# Designing a nanobody against a phage tail fiber assembly protein

The target is a phage tail fiber assembly protein from Gammaproteobacteria, or possibly one domain of it: MERIEVLSAAHPRHYAADPDSITLDVLFAHLPEQVQFAARKDDSEEHGRELYSRAVFGEFGDIEVITPSPPTETQQQARLNEELKQAATAMAPLKDADTLGIISDAERQRLTAWQRYRVTLYRLPQSDGWPTEVNWPEMPQ

The starting binder is a nanobody (VHH): QVQLVESGGGLVQAGGSLRLSCAASGSISGFIRLGWYRQAPGKQRELVAAILNIGEIRYADSVKGRFTLSRDNAKNTVYLQMNSLKPEDTAVYYCNVLMDGNYWGQGTQVTVSS

The predicted pose of the binder on its target:
Amino acid sequence: MERIEVLSAAHPRHYAADPDSITLDVLFAHLPEQVQFAARKDDSEEHGRELYSRAVFGEFGDIEVITPSPPTETQQQARLNEELKQAATAMAPLKDADTLGIISDAERQRLTAWQRYRVTLYRLPQSDGWPTEVNWPEMPQ
Amino acid sequence: QVQLVESGGGLVQAGGSLRLSCAASGSISGFIRLGWYRQAPGKQRELVAAILNIGEIRYADSVKGRFTLSRDNAKNTVYLQMNSLKPEDTAVYYCNVLMDGNYWGQGTQVTVSS
Repeated sequence: MERIEVLSAAHPRHYAADPDSITLDVLFAHLPEQVQFAARKDDSEEHGRELYSRAVFGEFGDIEVITPSPPTETQQQARLNEELKQAATAMAPLKDADTLGIISDAERQRLTAWQRYRVTLYRLPQSDGWPTEVNWPEMPQ
Repeated sequence: QVQLVESGGGLVQAGGSLRLSCAASGSISGFIRLGWYRQAPGKQRELVAAILNIGEIRYADSVKGRFTLSRDNAKNTVYLQMNSLKPEDTAVYYCNVLMDGNYWGQGTQVTVSS
């Protein structure tokens, strides 16, 4: 019978972004040093499921919960600038067709969708949730 | 955010019973661990009983067979039925939920006289 043996485990932590795992510093019998191990609720390996259960019940002490930092102004501005650039790129040939008087009805509907999207984007920094809770519009097709 | 409110503690003689309740405000459907800790004077807080998101209810060895953890999802409440109480069970009992944070109640005192 082949079984991975856990000699010790310490420092349980739960990354809130990864809902069904507990990360531990584990010393396995077959390894010379501790390794960082993500034990999962539905781990494919028995020792992973066992470590998860033992950690959740508190065998290795209190579990530190680690949450992601909220997005910064700089991060959200960078995303906004990229999406505005994508909109401008998508709109350019449609505007050319409109200027030349050869835009189709379908192309005009797409142009209008991109125009609404770009206006919504432009207004995001003035929204109440900026920069931490932003309702990003859906990109047109 | 989740707030937890314990009730049901008190003074009881050895051999008696108590039922603790913990009412949660806000959703606890995403819990990893939901249950009870206790802390006796001068001792470290210890886990007593928990419902684990792996589908099991587990108990500390010192209370196994005497305490029963149960849940009423409609009332968003967890219960600890404590039977055959001993003076060693004297402690402040805390409700705890581990999920996107680690949430604690204010505690309820259980005192078991000999």

The site centres on a helical stretch of the target carrying Y52, S53, V56 and F57, flanked by strand residues such as H14 and loop residues such as K41 and I63. The nanobody meets it with all three binding loops, CDR1 to CDR3, and with framework residue L47, which rests on target F57. Numbering runs sequentially along each chain and follows no antibody scheme.

Every structure and every change in binding described here comes from computation, with nothing measured in a laboratory. Each variant mutates the best nanobody so far, called the incumbent, and is compared with it.

## The loops around the target helix

Q: In the binder, R33 lies against target V56 and hydrogen bonds to its backbone, while N53 hydrogen bonds to target Y52 and K41. What happens with R33->H and N53->T?

A: Predicted affinity falls sharply, and the starting design stays. The variant has no reliable modelled pose, so its contacts cannot be read. The new side chains may fail to reach the old partners, but either mutation could be responsible.

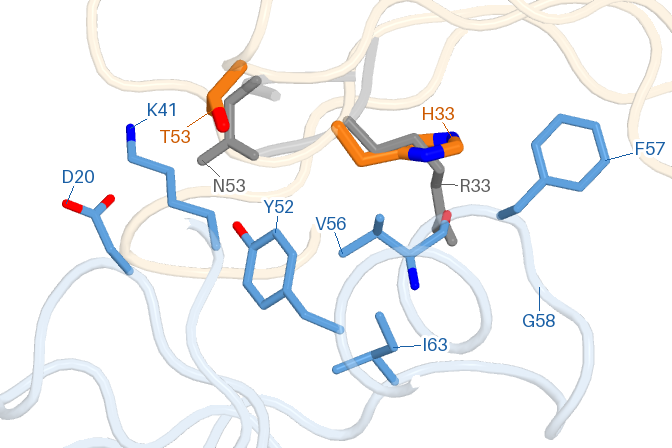
R33->H and N53->T near target K41, Y52 and V56, with old side chains gray, new ones orange and target residues blue. Only one of the repeated predictions is pictured each time, with dashes for its possible hydrogen bonds; the discussion ignores those that don't recur across predictions.

Q: Binder R58 hydrogen bonds to target S53 and rests on F57, while binder G101 grazes target V65. How do R58->S and G101->E fare?

A: The pair is predicted to be very harmful and is dropped. No dependable pose emerges. Serine is probably too short to replace arginine across the helix, and glutamate adds bulk and charge where there was no side chain.

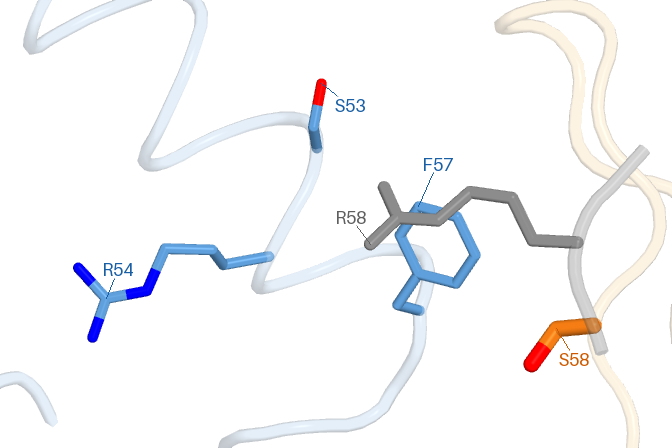
R58->S beside target S53, R54 and F57.

Q: Binder A50 sits against target F57, and binder I54 against target Y52 and S53. What follows from A50->T and I54->V?

A: Predicted affinity is far lower, so the incumbent stands. The placement is uncertain, but threonine's branch may crowd F57, or valine may give up useful surface.

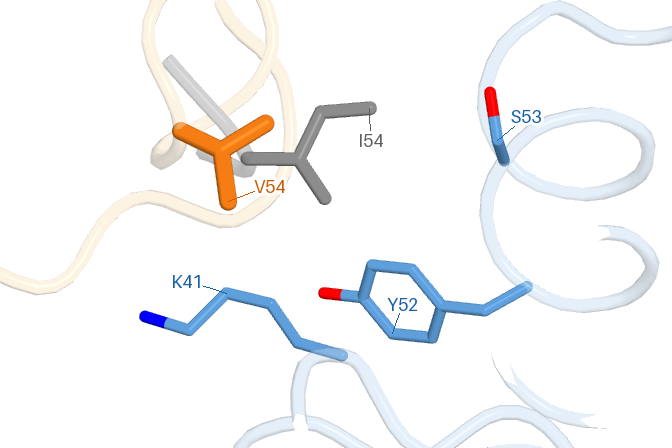
I54->V with target K41, Y52 and S53.

Q: At the same two positions, facing target F57 and target Y52 and S53 respectively, what about A50->Y and I54->L?

A: These are predicted to be very harmful too, and neither is kept. Without a trustworthy pose, a reasonable guess is that a tyrosine ring cannot fit where alanine's methyl group meets F57.

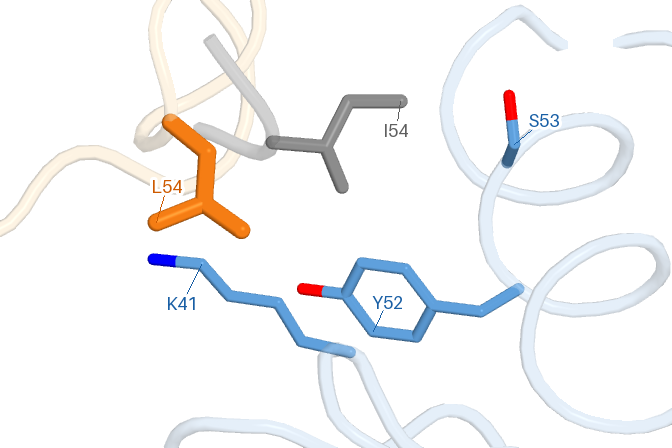
I54->L, laid onto the earlier design's pose, near target K41, Y52 and S53.

Q: Binder I32 contacts target H14 and V56, and binder G101 skims target V65. What do I32->V and G101->I do?

A: Predicted affinity falls a long way, leaving the incumbent in place. The complex is poorly defined. Valine may leave a gap beside H14, while isoleucine could restrict a CDR3 backbone that glycine leaves flexible.

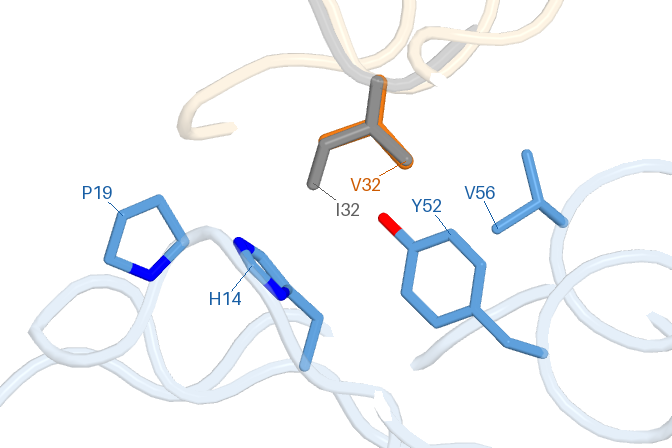
I32->V among target H14, P19, Y52 and V56.

Q: R33->Y replaces the binder's hydrogen bond donor to the target V56 backbone, and N53->L replaces the partner of target Y52 and K41. What is the result?

A: The variant has much lower predicted affinity and is set aside, with no credible pose. Leucine is close to asparagine in size, but its side chain cannot hydrogen bond, which may matter beside Y52. The bulky ring at binder position 33 is another suspect.

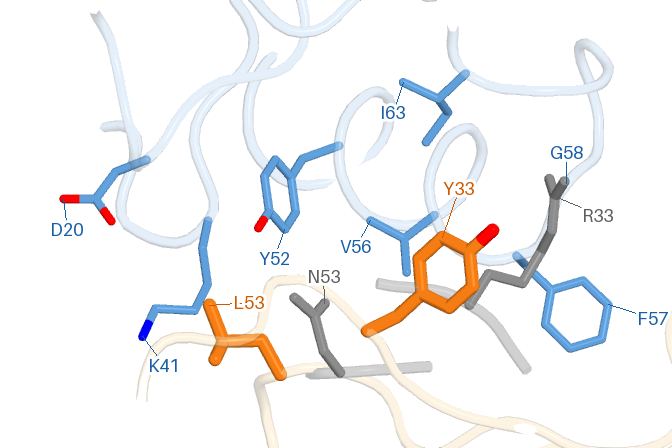
R33->Y and N53->L near target K41, Y52, V56 and F57.

## The helix face and the CDR3 edge

Q: Binder A50 touches target F57, while binder D100 only brushes target A16, V65 and T67. How does the design respond to A50->N and D100->S?

A: The combination is predicted to be strongly harmful and is discarded. Its contacts are unresolved. Threonine, tyrosine and asparagine at position 50 all accompany large losses, suggesting a tight space, although each comes with a second mutation.

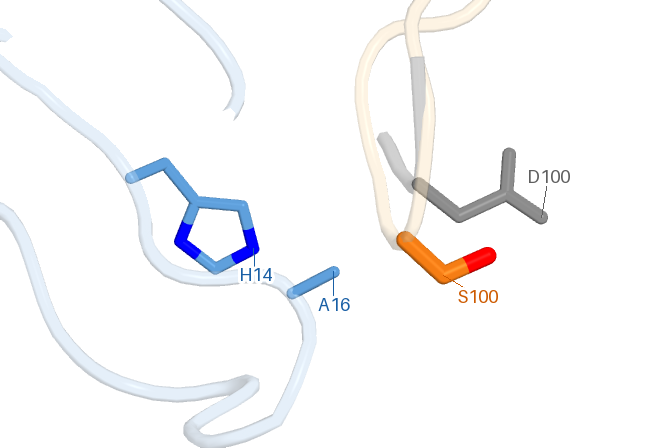
D100->S beside target H14 and A16.

Q: Binder R33 bonds to the backbone of target V56, and binder L52 covers target V56 and F57. What comes of R33->E with L52->G?

A: Predicted affinity falls steeply, and the incumbent remains. No pose is convincing. A carboxylate would plausibly be unwelcome near a backbone carbonyl, and glycine both removes a side chain and may loosen CDR2.

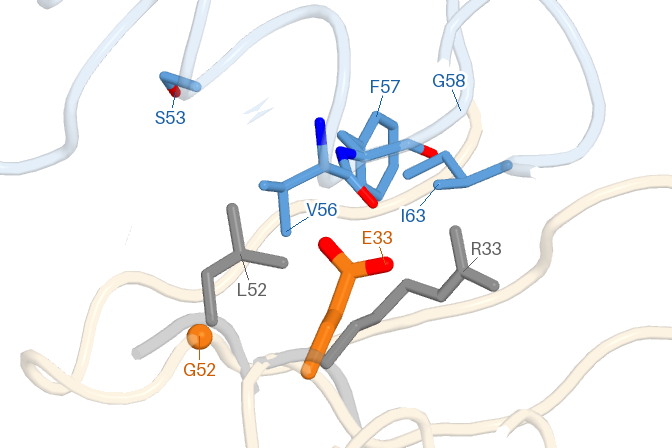
R33->E and L52->G, laid onto the earlier design's pose, by target S53, V56 and F57.

Q: Suppose L52->R changes that same contact with target V56 and F57, while Y59->H changes a binder residue that scarcely reaches F57. What then?

A: Predicted affinity is much lower, and both mutations are left behind. The binding geometry is unclear, but a long, charged arginine may be hard to accommodate against two hydrophobic side chains.

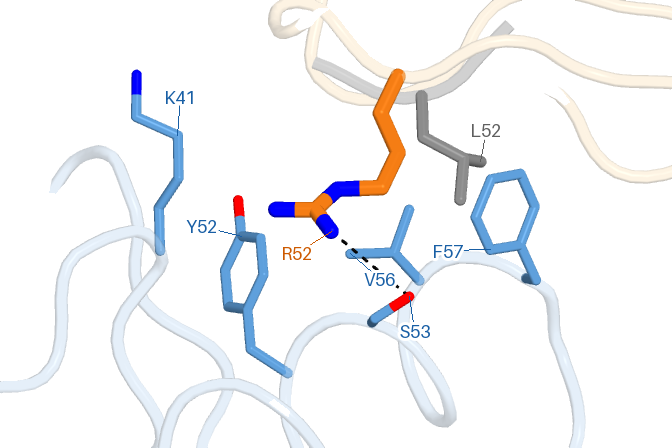
L52->R facing target Y52, S53, V56 and F57.

Q: R33->K alters the binder residue bonded to the target V56 backbone, and I54->V alters the one lying on target Y52 and S53. Which way does the prediction move?

A: Predicted affinity falls, though less severely than in the earlier variants, and the incumbent holds. Again no pose can be trusted. Keeping a positive charge is not enough to preserve predicted binding in this pair, but the mutations' effects cannot be separated.

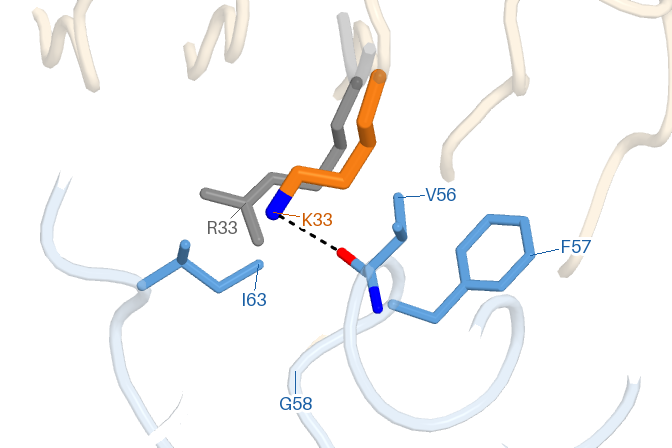
R33->K near target V56, F57, G58 and I63.

Q: Binder Y59 lightly touches target F57, and binder L98 leans on target I63. What is the effect of Y59->R and L98->F?

A: They are predicted to be very harmful and are not adopted. There is no firm pose to explain why. A rigid phenyl ring may fit I63 less well than leucine, or the added charge next to binder R58 may be unfavorable.

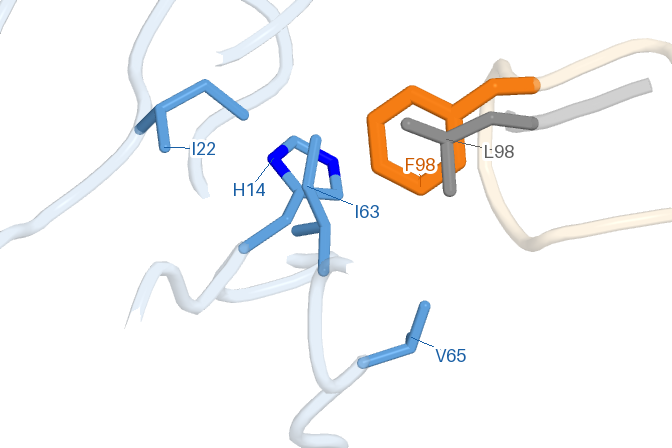
L98->F among target H14, I22, I63 and V65.

Q: Binder N53 hydrogen bonds to target K41 and Y52, while binder M99 just reaches target H14. How do N53->V and M99->H turn out?

A: Predicted affinity is far lower, so nothing carries forward. The pose is indeterminate. Threonine, leucine and valine at position 53 all appear in large losses, which hints that asparagine's amide is useful.

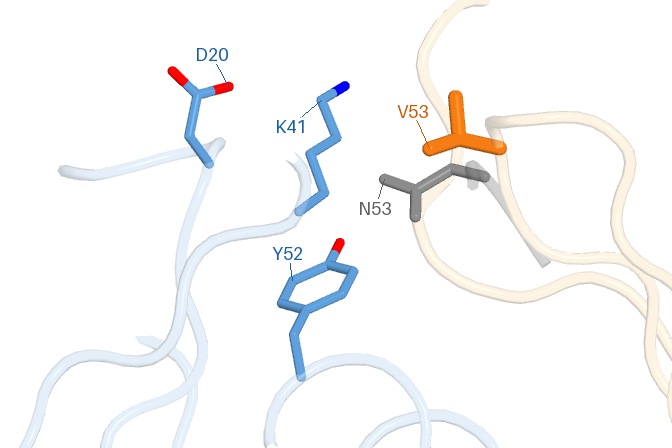
N53->V beside target D20, K41 and Y52.

Q: Binder I32 meets target H14 and V56, and binder L98 meets target I63. What if both become valine, through I32->V and L98->V?

A: The pair is predicted to be strongly harmful, and the starting design is still the incumbent. No reliable contacts are available, but each mutation removes a carbon from a hydrophobic contact, possibly leaving the interface underfilled.

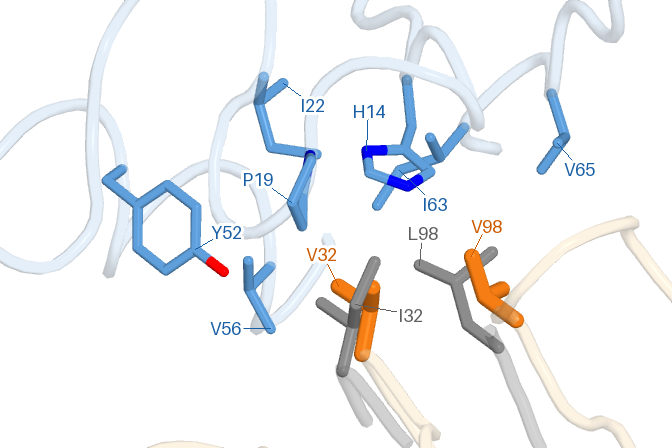
I32->V and L98->V with target H14, I22, V56 and I63.

## CDR2 beside target S53 and F57

Q: Binder L52 lies across target V56 and F57, and binder G101 grazes target V65. What happens with L52->S and G101->S?

A: Predicted affinity rises, and this variant becomes the incumbent. Binder S52 contacts only F57, and S101 still grazes V65. Binder E56 gains a hydrogen bond to target S53 and a contact with F57. Binder I54 trades target Y52 for K41, while binder N53 loses its contacts with K41. A small serine may let CDR2 settle differently without the looseness of glycine, though S101 could contribute too.

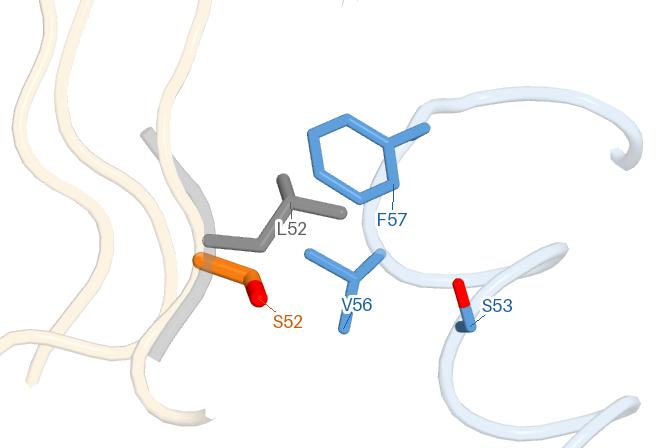
L52->S next to target S53, V56 and F57.

Q: Binder S52 now touches target F57, as does binder E56, which also hydrogen bonds to target S53. How do S52->T and E56->Q fare?

A: Predicted affinity falls sharply, so S52 and E56 stay. The variant has no dependable pose. Both mutations are chemically modest, which suggests that position 52 has little room for a branch, that position 56 benefits from its charge, or both.

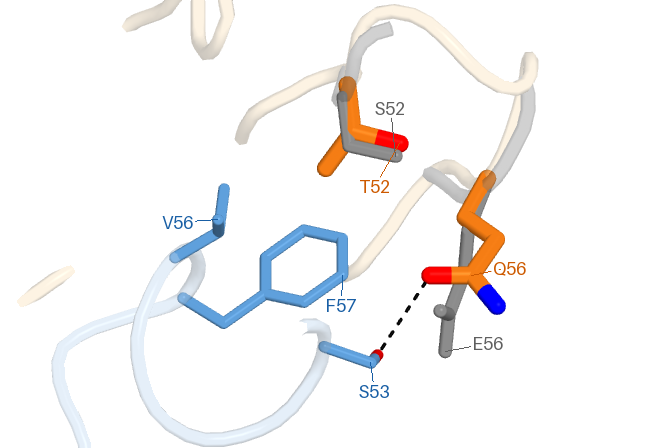
S52->T and E56->Q against target S53, V56 and F57.

Q: E56->M changes the binder residue that engages target S53 and F57, and L98->I changes the one on target I63. What is the outcome?

A: The pair is predicted to be harmful and is not kept. M56 still contacts F57 and I98 still contacts I63, but target S53 loses its hydrogen bonds from both binder position 56 and R58. Binder S52 gains a contact with target V56, and binder N53 gains hydrogen bonds to target D20 and K41. These gains apparently fail to offset the losses at S53.

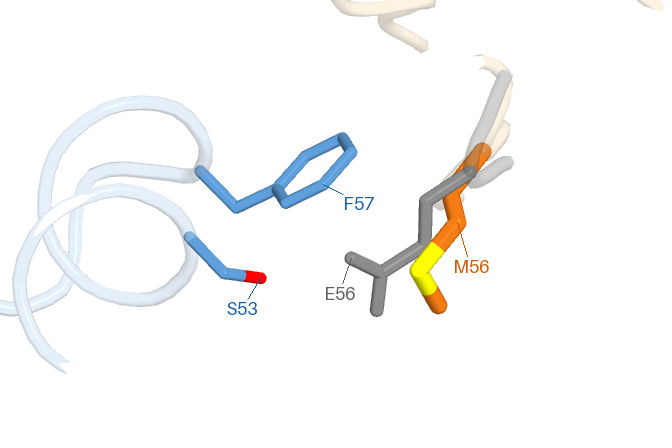
E56->M beside target S53 and F57.

## CDR1 and CDR2 around target Y52 and V56

Q: Binder I32 contacts target H14 and V56, while binder I51 hardly touches target F57. What do I32->M and I51->L bring?

A: Predicted affinity is higher, and both mutations enter the incumbent. M32 keeps H14 and exchanges V56 for target I22 and Y52, while L51 remains marginal. Binder N53 gains a hydrogen bond to target D20 and a contact with K41, and binder I54 returns to target Y52. Flexible, unbranched methionine may reach surface that isoleucine and valine cannot, although L51 could also help position CDR2.

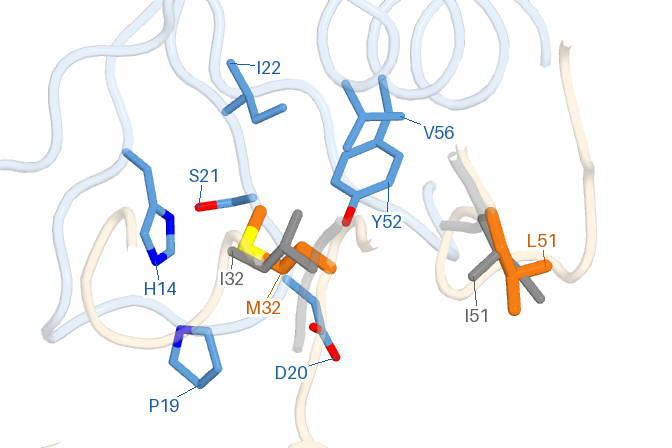
I32->M and I51->L with target H14, D20, I22, Y52 and V56.

Q: Binder R33 still rests on target V56 and bonds to its backbone, and binder I54 touches target K41 and Y52. What follows from R33->A and I54->T?

A: Together they are predicted to be helpful and are carried forward. A33 touches V56 without the hydrogen bond, and T54 keeps only Y52. Binder R45 gains a salt bridge with target D62, and binder L47 and L98 regain contacts with target F57 and I63 respectively. The hydrogen bond from R33 thus appears dispensable here. Alanine may let the framework approach in a way that the larger replacements do not, but those arise in a different background, and T54 may share the credit.

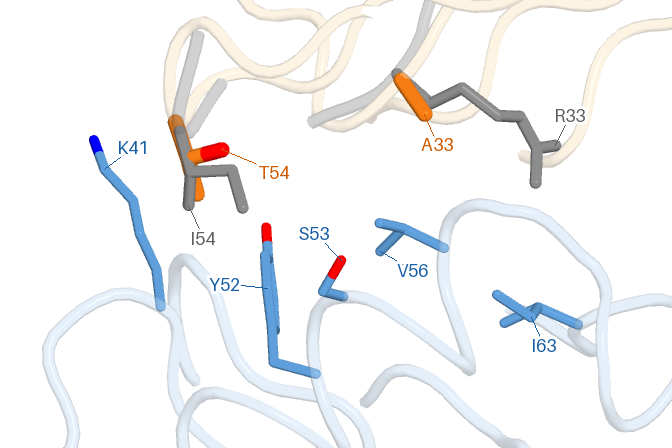
R33->A and I54->T near target K41, Y52, V56 and I63.

## The whole interface

The best design carries I32->M, R33->A, I51->L, L52->S, I54->T and G101->S: QVQLVESGGGLVQAGGSLRLSCAASGSISGFMALGWYRQAPGKQRELVAALSNTGEIRYADSVKGRFTLSRDNAKNTVYLQMNSLKPEDTAVYYCNVLMDSNYWGQGTQVTVSS

Its predicted affinity is far higher than that of the starting design, and its interface is modelled with moderate confidence.

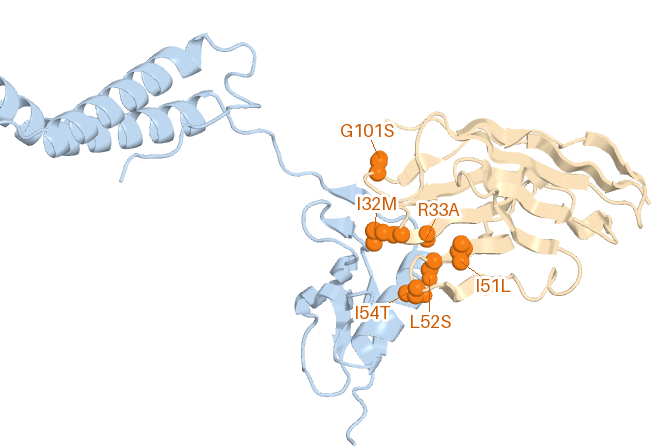
The final complex, with the target pale blue, the binder pale orange and side chains that differ from the start as orange spheres.

Because all mutations come in pairs, preferences at single positions are inferences. The predictions favor a binder that surrounds target F57 with L47, small side chains at positions 50 and 52, and the long side chains of E56 and R58, whose polar ends hydrogen bond to target S53. Nearby, they favor asparagine at binder position 53, bonding to target D20 and Y52, and accept threonine at 54 against Y52.

In CDR1, the favored pairing is a long, flexible methionine at 32, reaching target H14, D20, I22 and Y52, beside a small alanine at 33 on target V56. At the edge of the site, binder R45 supplies a positive charge for target D62, while binder L98 lies on target I63 and binder N102 bonds to the I63 backbone.

The predictions disfavor variants that enlarge binder position 50, put glycine, arginine or threonine at 52, shorten 32 to valine, reshape L98, or replace the hydrogen bonding groups at 53, 56 and 58.